Nanobody mutations against an archaeal core-binding domain protein

The target was a core-binding (CB) domain-containing protein from Archaea, possibly a single domain of it.

Target sequence: MLDLHRYGAKYESGKRFVLNSSLSQHNKDLILKFDQHMQLIGVGKPRIMKYFDKITRLGIWLNKDFEQATKEDIEKVVISIHQRIDLAKATKIDYNIILKRFYKWLLGHEEEYPRQVKWLKTLG

Starting nanobody, numbered sequentially along the chain: QVQLVESGGGLVQAGGSLRLSCAASGFTISKRYVAWYRQAPGKEREWVAAIIGRLELIKYADSVKGRFTISRDNAKNTVYLQMNSLKPEDTAVYYCYVIGSENYWGQGTQVTVSA

Co-folded model of the target and the binder:
Amino acid sequence: MLDLHRYGAKYESGKRFVLNSSLSQHNKDLILKFDQHMQLIGVGKPRIMKYFDKITRLGIWLNKDFEQATKEDIEKVVISIHQRIDLAKATKIDYNIILKRFYKWLLGHEEEYPRQVKWLKTLG
Amino acid sequence: QVQLVESGGGLVQAGGSLRLSCAASGFTISKRYVAWYRQAPGKEREWVAAIIGRLELIKYADSVKGRFTISRDNAKNTVYLQMNSLKPEDTAVYYCYVIGSENYWGQGTQVTVSA
Repeated sequence: MLDLHRYGAKYESGKRFVLNSSLSQHNKDLILKFDQHMQLIGVGKPRIMKYFDKITRLGIWLNKDFEQATKEDIEKVVISIHQRIDLAKATKIDYNIILKRFYKWLLGHEEEYPRQVKWLKTLG
Repeated sequence: QVQLVESGGGLVQAGGSLRLSCAASGFTISKRYVAWYRQAPGKEREWVAAIIGRLELIKYADSVKGRFTISRDNAKNTVYLQMNSLKPEDTAVYYCYVIGSENYWGQGTQVTVSA
């Protein structure tokens, strides 16, 4: 709680980034529901802030409702991310982590990752 | 040994109703993403309706909104599609779809709507 004021302002700015994006209202609503979920399970606001930016970009690149994305859709986006020379390796891994966590929440069951993302590699 | 078995298809006149069932075995459907898809001859398989996991958020394709209702009975481990005001354009093989550790499809059930 000690750092809530500083991260609170950045968290609100990150939330506005989602809301002002070109995403469909449906996808925006899903991101906001994921935010509520992350807060309920104790994910800190600095990590949630990273999720806002990256999930929004992923949604724009997928260009369809998140739950309608196929494994093949996600593969194409991930390949494009990993081929970028302007992104650090850690950033590319962060996209994979965020994809797995988001889709586990959206389409997974208990401990299971859905087929759409279970193939993604993250550093152990 | 996950199995999805659709039933309830058949021939019906335009304006009529059918209720499709998808009985699941080998896993529980509670809190899973469940959906119905359909495929008309010569066309790509298209999404019809879904219940999005634990959110219990229900969505319909625009072409069926207001006429079809998806539901889930966890006690019977079964997904339903109530289809009302059927049109010839609804003629297709209807497939149940459930997301688990793999993507699972039923065998399909034929729905034929005559003019």

Nothing here was measured: the structures were predicted, and every judgment about binding was inferred from them.

Step 1 changed the binder from R to Y at position 32 in CDR1 and from I to V at position 99 in CDR3, and it scored below the starting design. Y32 still lay against target H109 but, being uncharged, lost the salt bridge to target E112. The shorter V99 only grazed target L107 and P114, where isoleucine had packed. Polar contacts from binder S30, Y33 and K59 also disappeared. Either mutation could have been responsible.

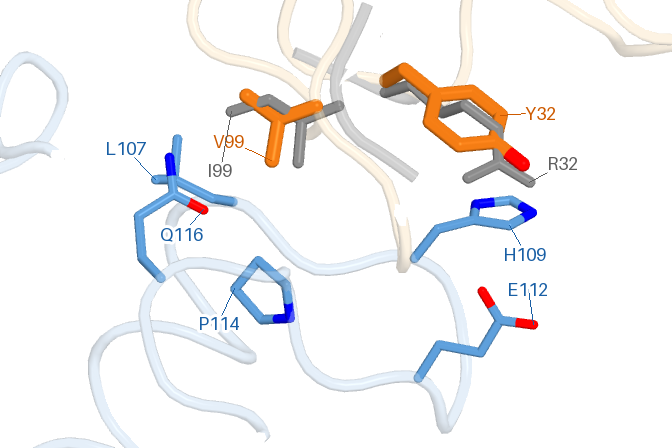
R to Y at position 32 and I to V at position 99, with old side chains gray, new ones orange, and target residues including L107, H109, E112 and P114 blue. The close-ups each come from a single predicted structure, whose polar contacts are dashed; the text goes by what most predictions agree on, which may be fewer bonds.

Step 2 paired S to N at position 30 in CDR1 with L to S at position 55 in CDR2. Predicted affinity fell. The binder's backbone hydrogen bond from position 30 to target H109 survived, and S55 touched target K33 and W105. Serine probably offered that tryptophan less nonpolar surface, although the salt bridges from binder K59 to target E67 and binder E102 to target R115 were lost as well.

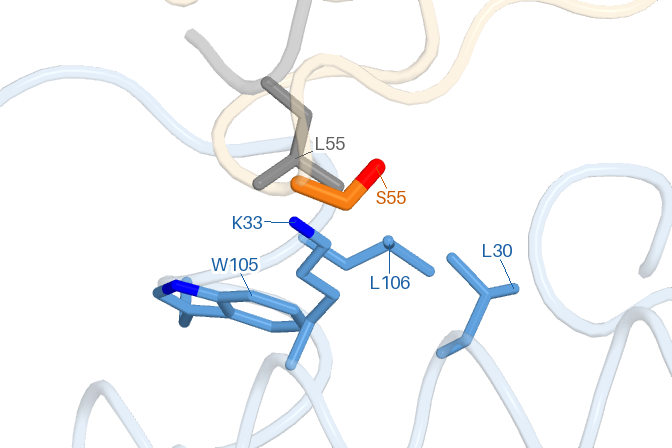
L to S at position 55, beside target L30, K33, W105 and L106.

Step 3, E to D at position 102 in CDR3, scored about level with the parent sequence. Glutamate had formed salt bridges with target R115 and K118, whereas the shorter aspartate reached only R115. Keeping the negative charge may have mattered more than its reach, and the parent sequence stayed as it was.

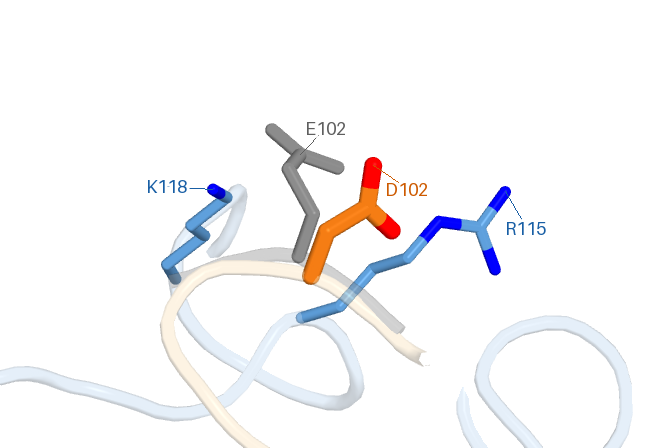
E to D at position 102, with target R115 and K118.

Step 4, I to S at position 99, was predicted to stabilize the complex and was carried forward. Isoleucine had rested against target L107 and P114. Serine stayed against L107 and hydrogen-bonded to its backbone, while binder Y97 gained a hydrogen bond to target Q116 and binder S30 lost its bond to target H109. A small polar group seemed to suit this stretch of backbone, offering a bond that neither isoleucine nor valine side chains can make.

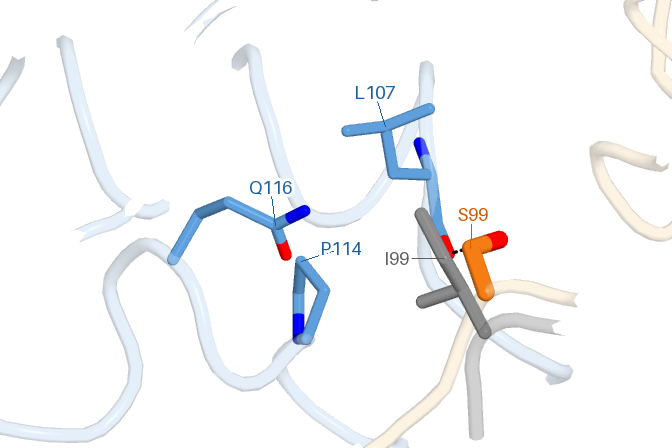
I to S at position 99, near target L107, P114 and Q116.

In step 5, R to P at position 32 came with I to L at position 52 in CDR2, and predicted affinity fell sharply. P32 kept the contact with target H109, but L52 gave up isoleucine's packing against target E67 and only brushed target L30 and L106. Proline restricts the backbone and may have strained CDR1, though its effect was not tested alone.

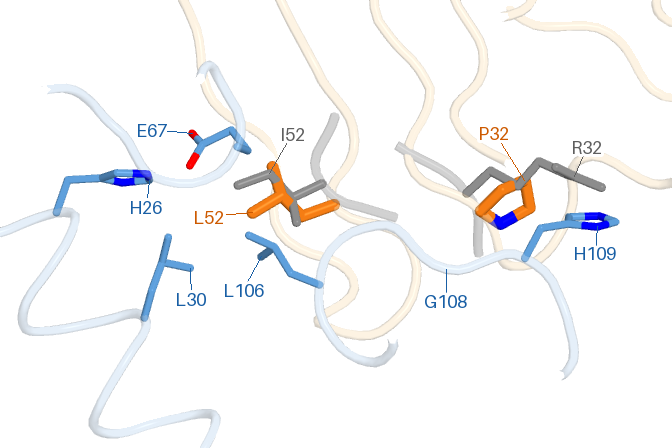
R to P at position 32 and I to L at position 52, with target L30, E67, L106 and H109.

Step 6 made L to F at position 57 in CDR2 and scored below the parent sequence. Leucine had sat loosely by target H26 and L30, and phenylalanine settled against H26. The closer contact did not explain the loss.

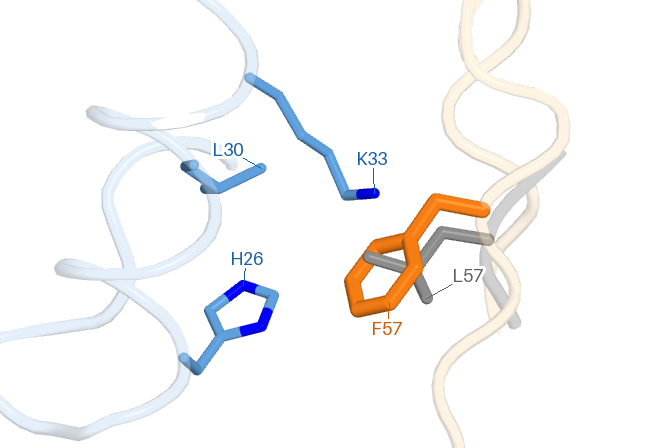
L to F at position 57, near target H26, L30 and K33.

Step 7 combined L to F at position 55 with L to P at position 57, a pair predicted to destabilize the complex severely. Binder L55 had lain against target K33 and W105, with binder L57 near target H26 and L30. The variant could not be placed reliably on the target, so its contacts were unknown. Crowding by the ring or distortion of CDR2 by proline were both plausible.

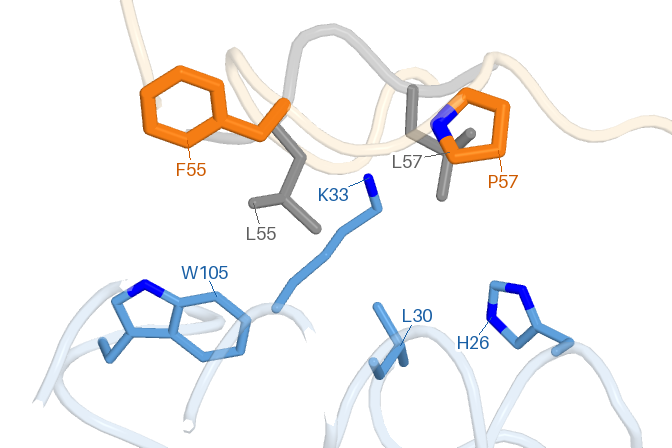
L to F at position 55 and L to P at position 57, overlaid on the earlier pose beside target H26, L30, K33 and W105.

With I to V at position 52 and E to Q at position 102 in step 8, predicted affinity fell. The smaller V52 no longer reached target E67, and neutral Q102 lost the salt bridges to target R115 and K118. Set beside the tolerated aspartate, this suggested that position 102 benefited from an acid, but the lost packing could also have accounted for the result.

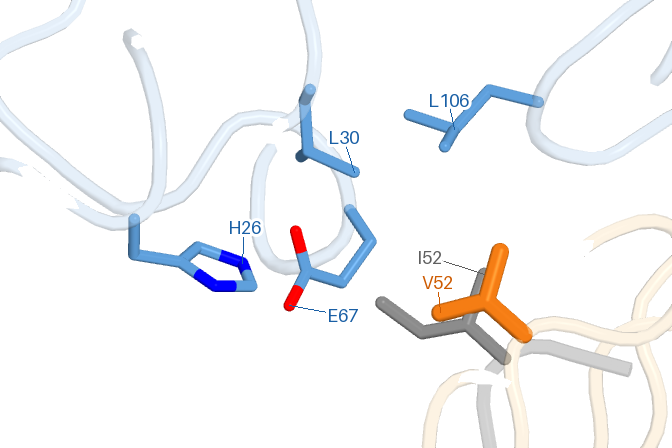
I to V at position 52, among target H26, L30, E67 and L106.

Step 9 introduced K to S at position 31 in CDR1 and N to D at position 103 in CDR3. It scored above the parent sequence, and both mutations joined S99. Lysine had found no consistent partner, whereas S31 fitted against target G108 and hydrogen-bonded to its backbone. D103 kept asparagine's packing against target R115 and added a salt bridge with almost no change in shape. Either could have supplied the gain.

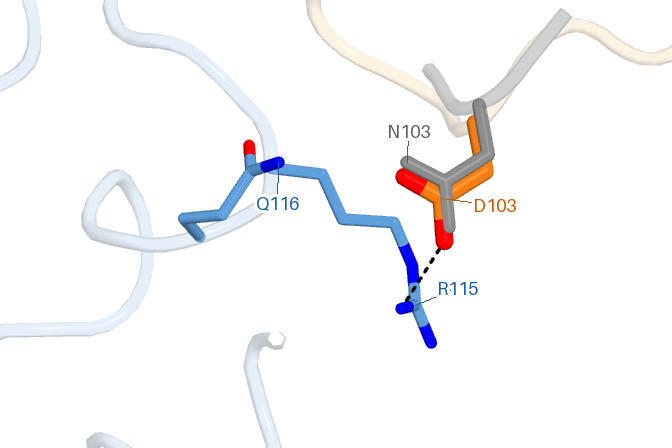
N to D at position 103, with target R115 and Q116.

Step 10, D to R at position 103, scored far below the new parent sequence. Aspartate had paired with target R115, and with arginine no dependable binding arrangement emerged. The likely cause was a long, positively charged side chain placed beside another positive charge.

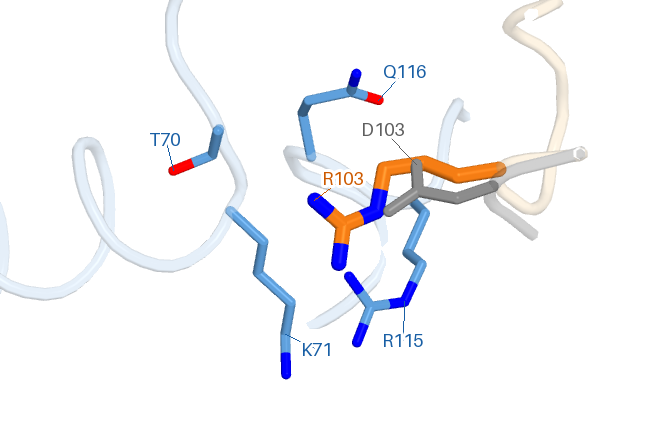
D to R at position 103, overlaid on the earlier pose near target K71, R115 and Q116.

Step 11 made L to I at position 57, which left predicted affinity essentially unchanged and was not kept. Isoleucine lay against target K33, where leucine had only skimmed target H26 and L30. This position seemed to accept a similar aliphatic side chain more readily than the earlier aromatic one.

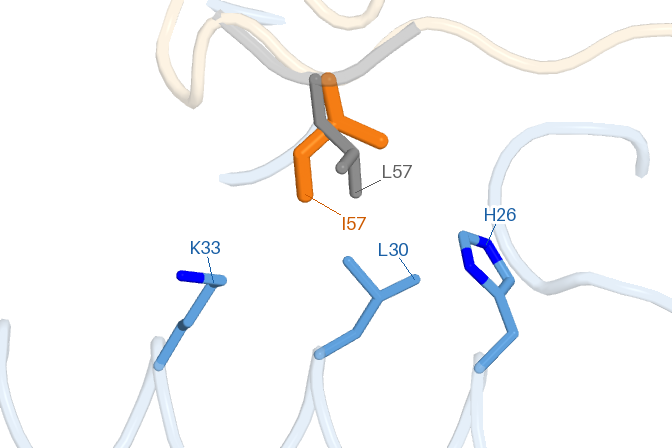
L to I at position 57, beside target H26, L30 and K33.

Step 12 combined S to K at position 31 with I to L at position 52 and scored on a par with the parent sequence, which was retained. K31 lost serine's hydrogen bond to target G108, L52 contacted target L30 and E67, and binder R32 regained a salt bridge to target E112. Unless these effects offset each other, D103 had probably mattered more in step 9, and proline had probably done more of the damage in step 5.

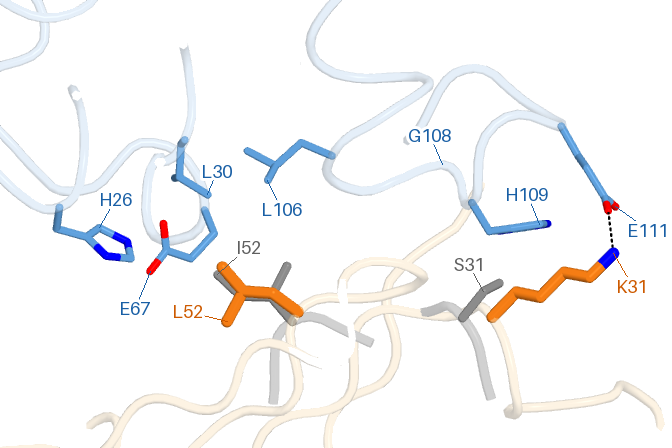
S to K at position 31 and I to L at position 52, with target L30, E67, G108 and H109.

Step 13, Y to R at position 33 in CDR1, was predicted to destabilize the complex greatly. Tyrosine had packed against target E67 and L107, with a hydrogen bond between its backbone and that of L107. Arginine made only glancing contact with target Q68. The binder shifted, and its W47, L55 and K59 lost packing contacts, suggesting that the ring had helped seat the whole interface.

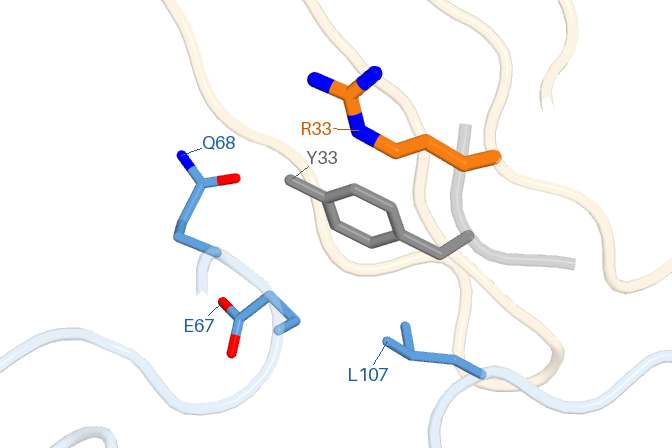
Y to R at position 33, near target E67, Q68 and L107.

Step 14 brought S to Y at position 31 and E to N at position 102, and predicted affinity fell. The bulky Y31 lost serine's close fit and hydrogen bond at target G108. N102 stayed near target R115 and K118 but could not form salt bridges. As in step 8, the loss accompanied removal of the acid, with a second mutation clouding the cause.

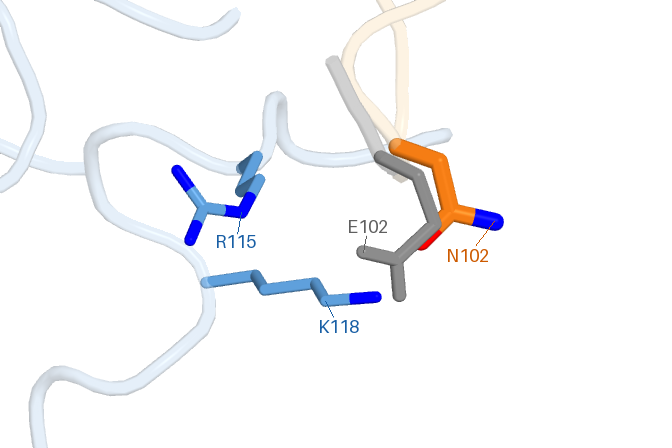
E to N at position 102, with target R115 and K118.

Step 15, S to T at position 101 in CDR3, made no clear difference to predicted affinity and was not carried forward. The hydrogen bond to target K118 persisted, as might be expected of one made by the binder's backbone. Threonine added contact with target E112, to no evident benefit.

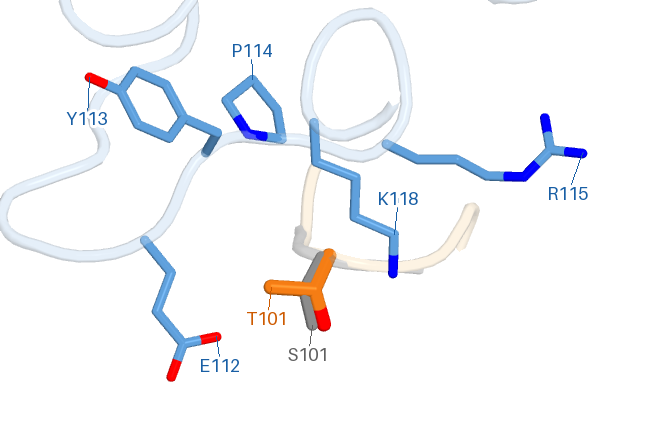
S to T at position 101, among target E112, P114, R115 and K118.

Step 16 changed R to L at position 54 in CDR2 and scored below the parent sequence. Arginine had hydrogen-bonded to the backbone of target W105 and H109 while lying along target W105 and G108. Leucine held no lasting contact, presumably because it lacked both the reach and the hydrogen-bond donors for this site.

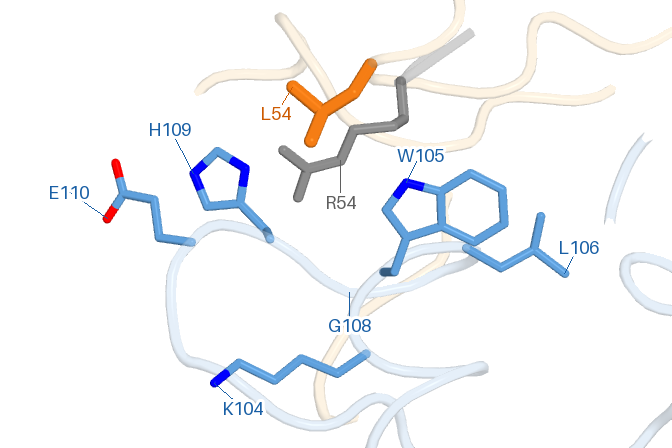
R to L at position 54, near target W105, G108, H109 and E110.

In step 17, D to Y at position 103 was predicted to destabilize the complex. Tyrosine still lay against target R115 and added a hydrogen bond to the backbone of target K71, but the salt bridge disappeared, as did the packing of binder S99 against target L107. This fitted a charge preference at position 103, with an acid favored, a neutral residue less so and a base least.

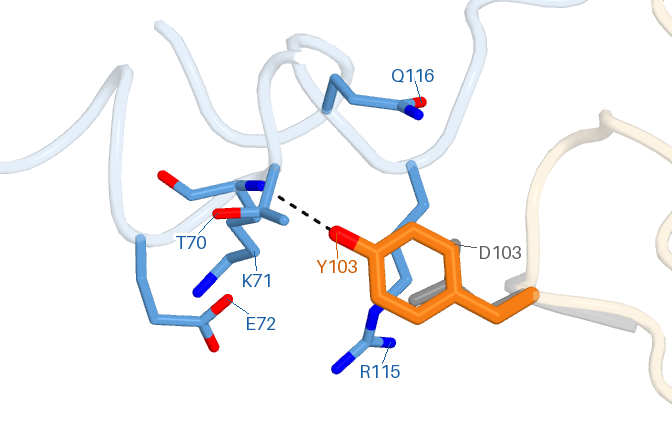
D to Y at position 103, beside target K71, R115 and Q116.

Step 18 paired Y to K at position 33 with L to W at position 55. Predicted affinity fell steeply. Binder K33 touched target L107 and hydrogen-bonded to the backbone of target E67, but lost tyrosine's backbone bond to L107. W55 kept leucine's partners, target K33 and W105, while neighboring binder R54 lost its hold on W105 and binder W47 left target Q68. Step 13 pointed to the missing tyrosine as a cause, though the bulky tryptophan may have contributed.

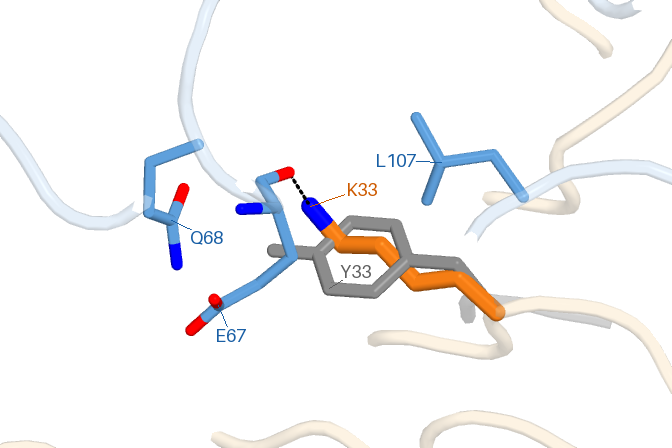
Y to K at position 33, with target E67, Q68 and L107.

Step 19, G to H at position 100 in CDR3, scored above the parent sequence and was kept. Histidine made the same backbone-to-backbone hydrogen bond with target R115 that glycine had. Meanwhile binder S99 lost its contacts with target L107, and binder D103 lost its salt bridge to R115, so the contacts did not explain the gain. Replacing a flexible glycine may have steadied the loop.

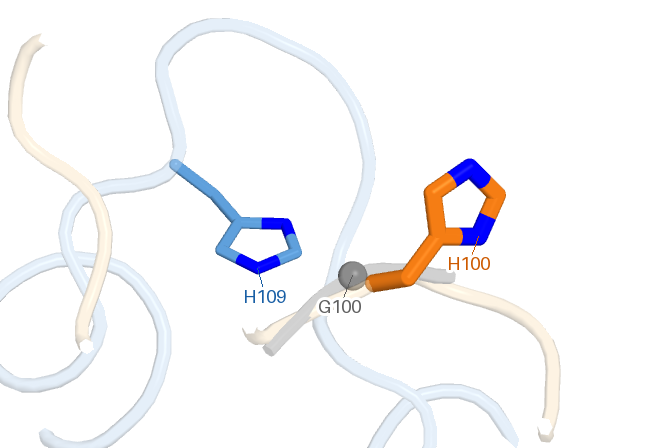
G to H at position 100, with target H109.

The best design came from step 19 and scored far above the start, with a confidently predicted interface. It carried K to S at position 31, I to S at position 99, G to H at position 100 and N to D at position 103.

Final sequence: QVQLVESGGGLVQAGGSLRLSCAASGFTISSRYVAWYRQAPGKEREWVAAIIGRLELIKYADSVKGRFTISRDNAKNTVYLQMNSLKPEDTAVYYCYVSHSEDYWGQGTQVTVSA

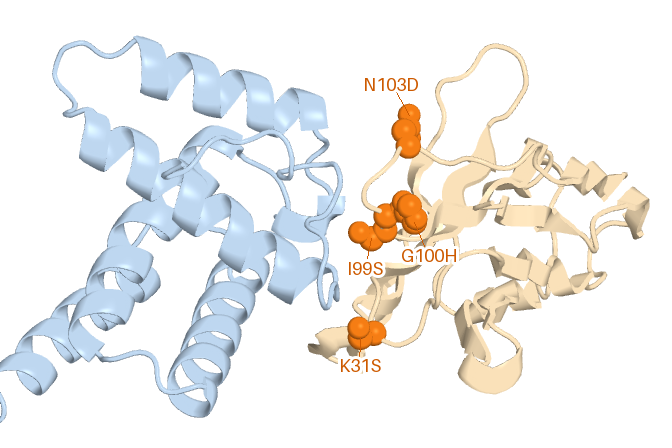
The whole final complex, with the target pale blue, the binder pale orange and side chains that differ from the start as orange spheres.

Overall, the predictions favored a binder that hydrogen-bonded to the target backbone from W105 to H109 and presented acids to target R115 and K118. In the binder's CDR3, that meant a small polar serine at 99, glutamate or aspartate at 102 and aspartate at 103, along with histidine rather than glycine at 100. The exact pairings varied: in the final model, binder S99 bonded to target H109, E102 formed a salt bridge only with target K118, and D103 simply lay against target R115.

Elsewhere in the binder, the predictions favored aromatic Y33 against target E67 and L107, and the long, hydrogen-bonding R54 by target W105. Aliphatic residues suited positions 52, 55 and 57, while the case for S31 was weaker. Binder R32 was worth keeping, as probably were the untested W47, against target Q68, and K59, paired with target D65 and E67. The changes to avoid most were a positive charge at 103, a basic residue in place of Y33 and, on the evidence of paired mutations only, proline at 32 or 57 and large aromatic residues at 55.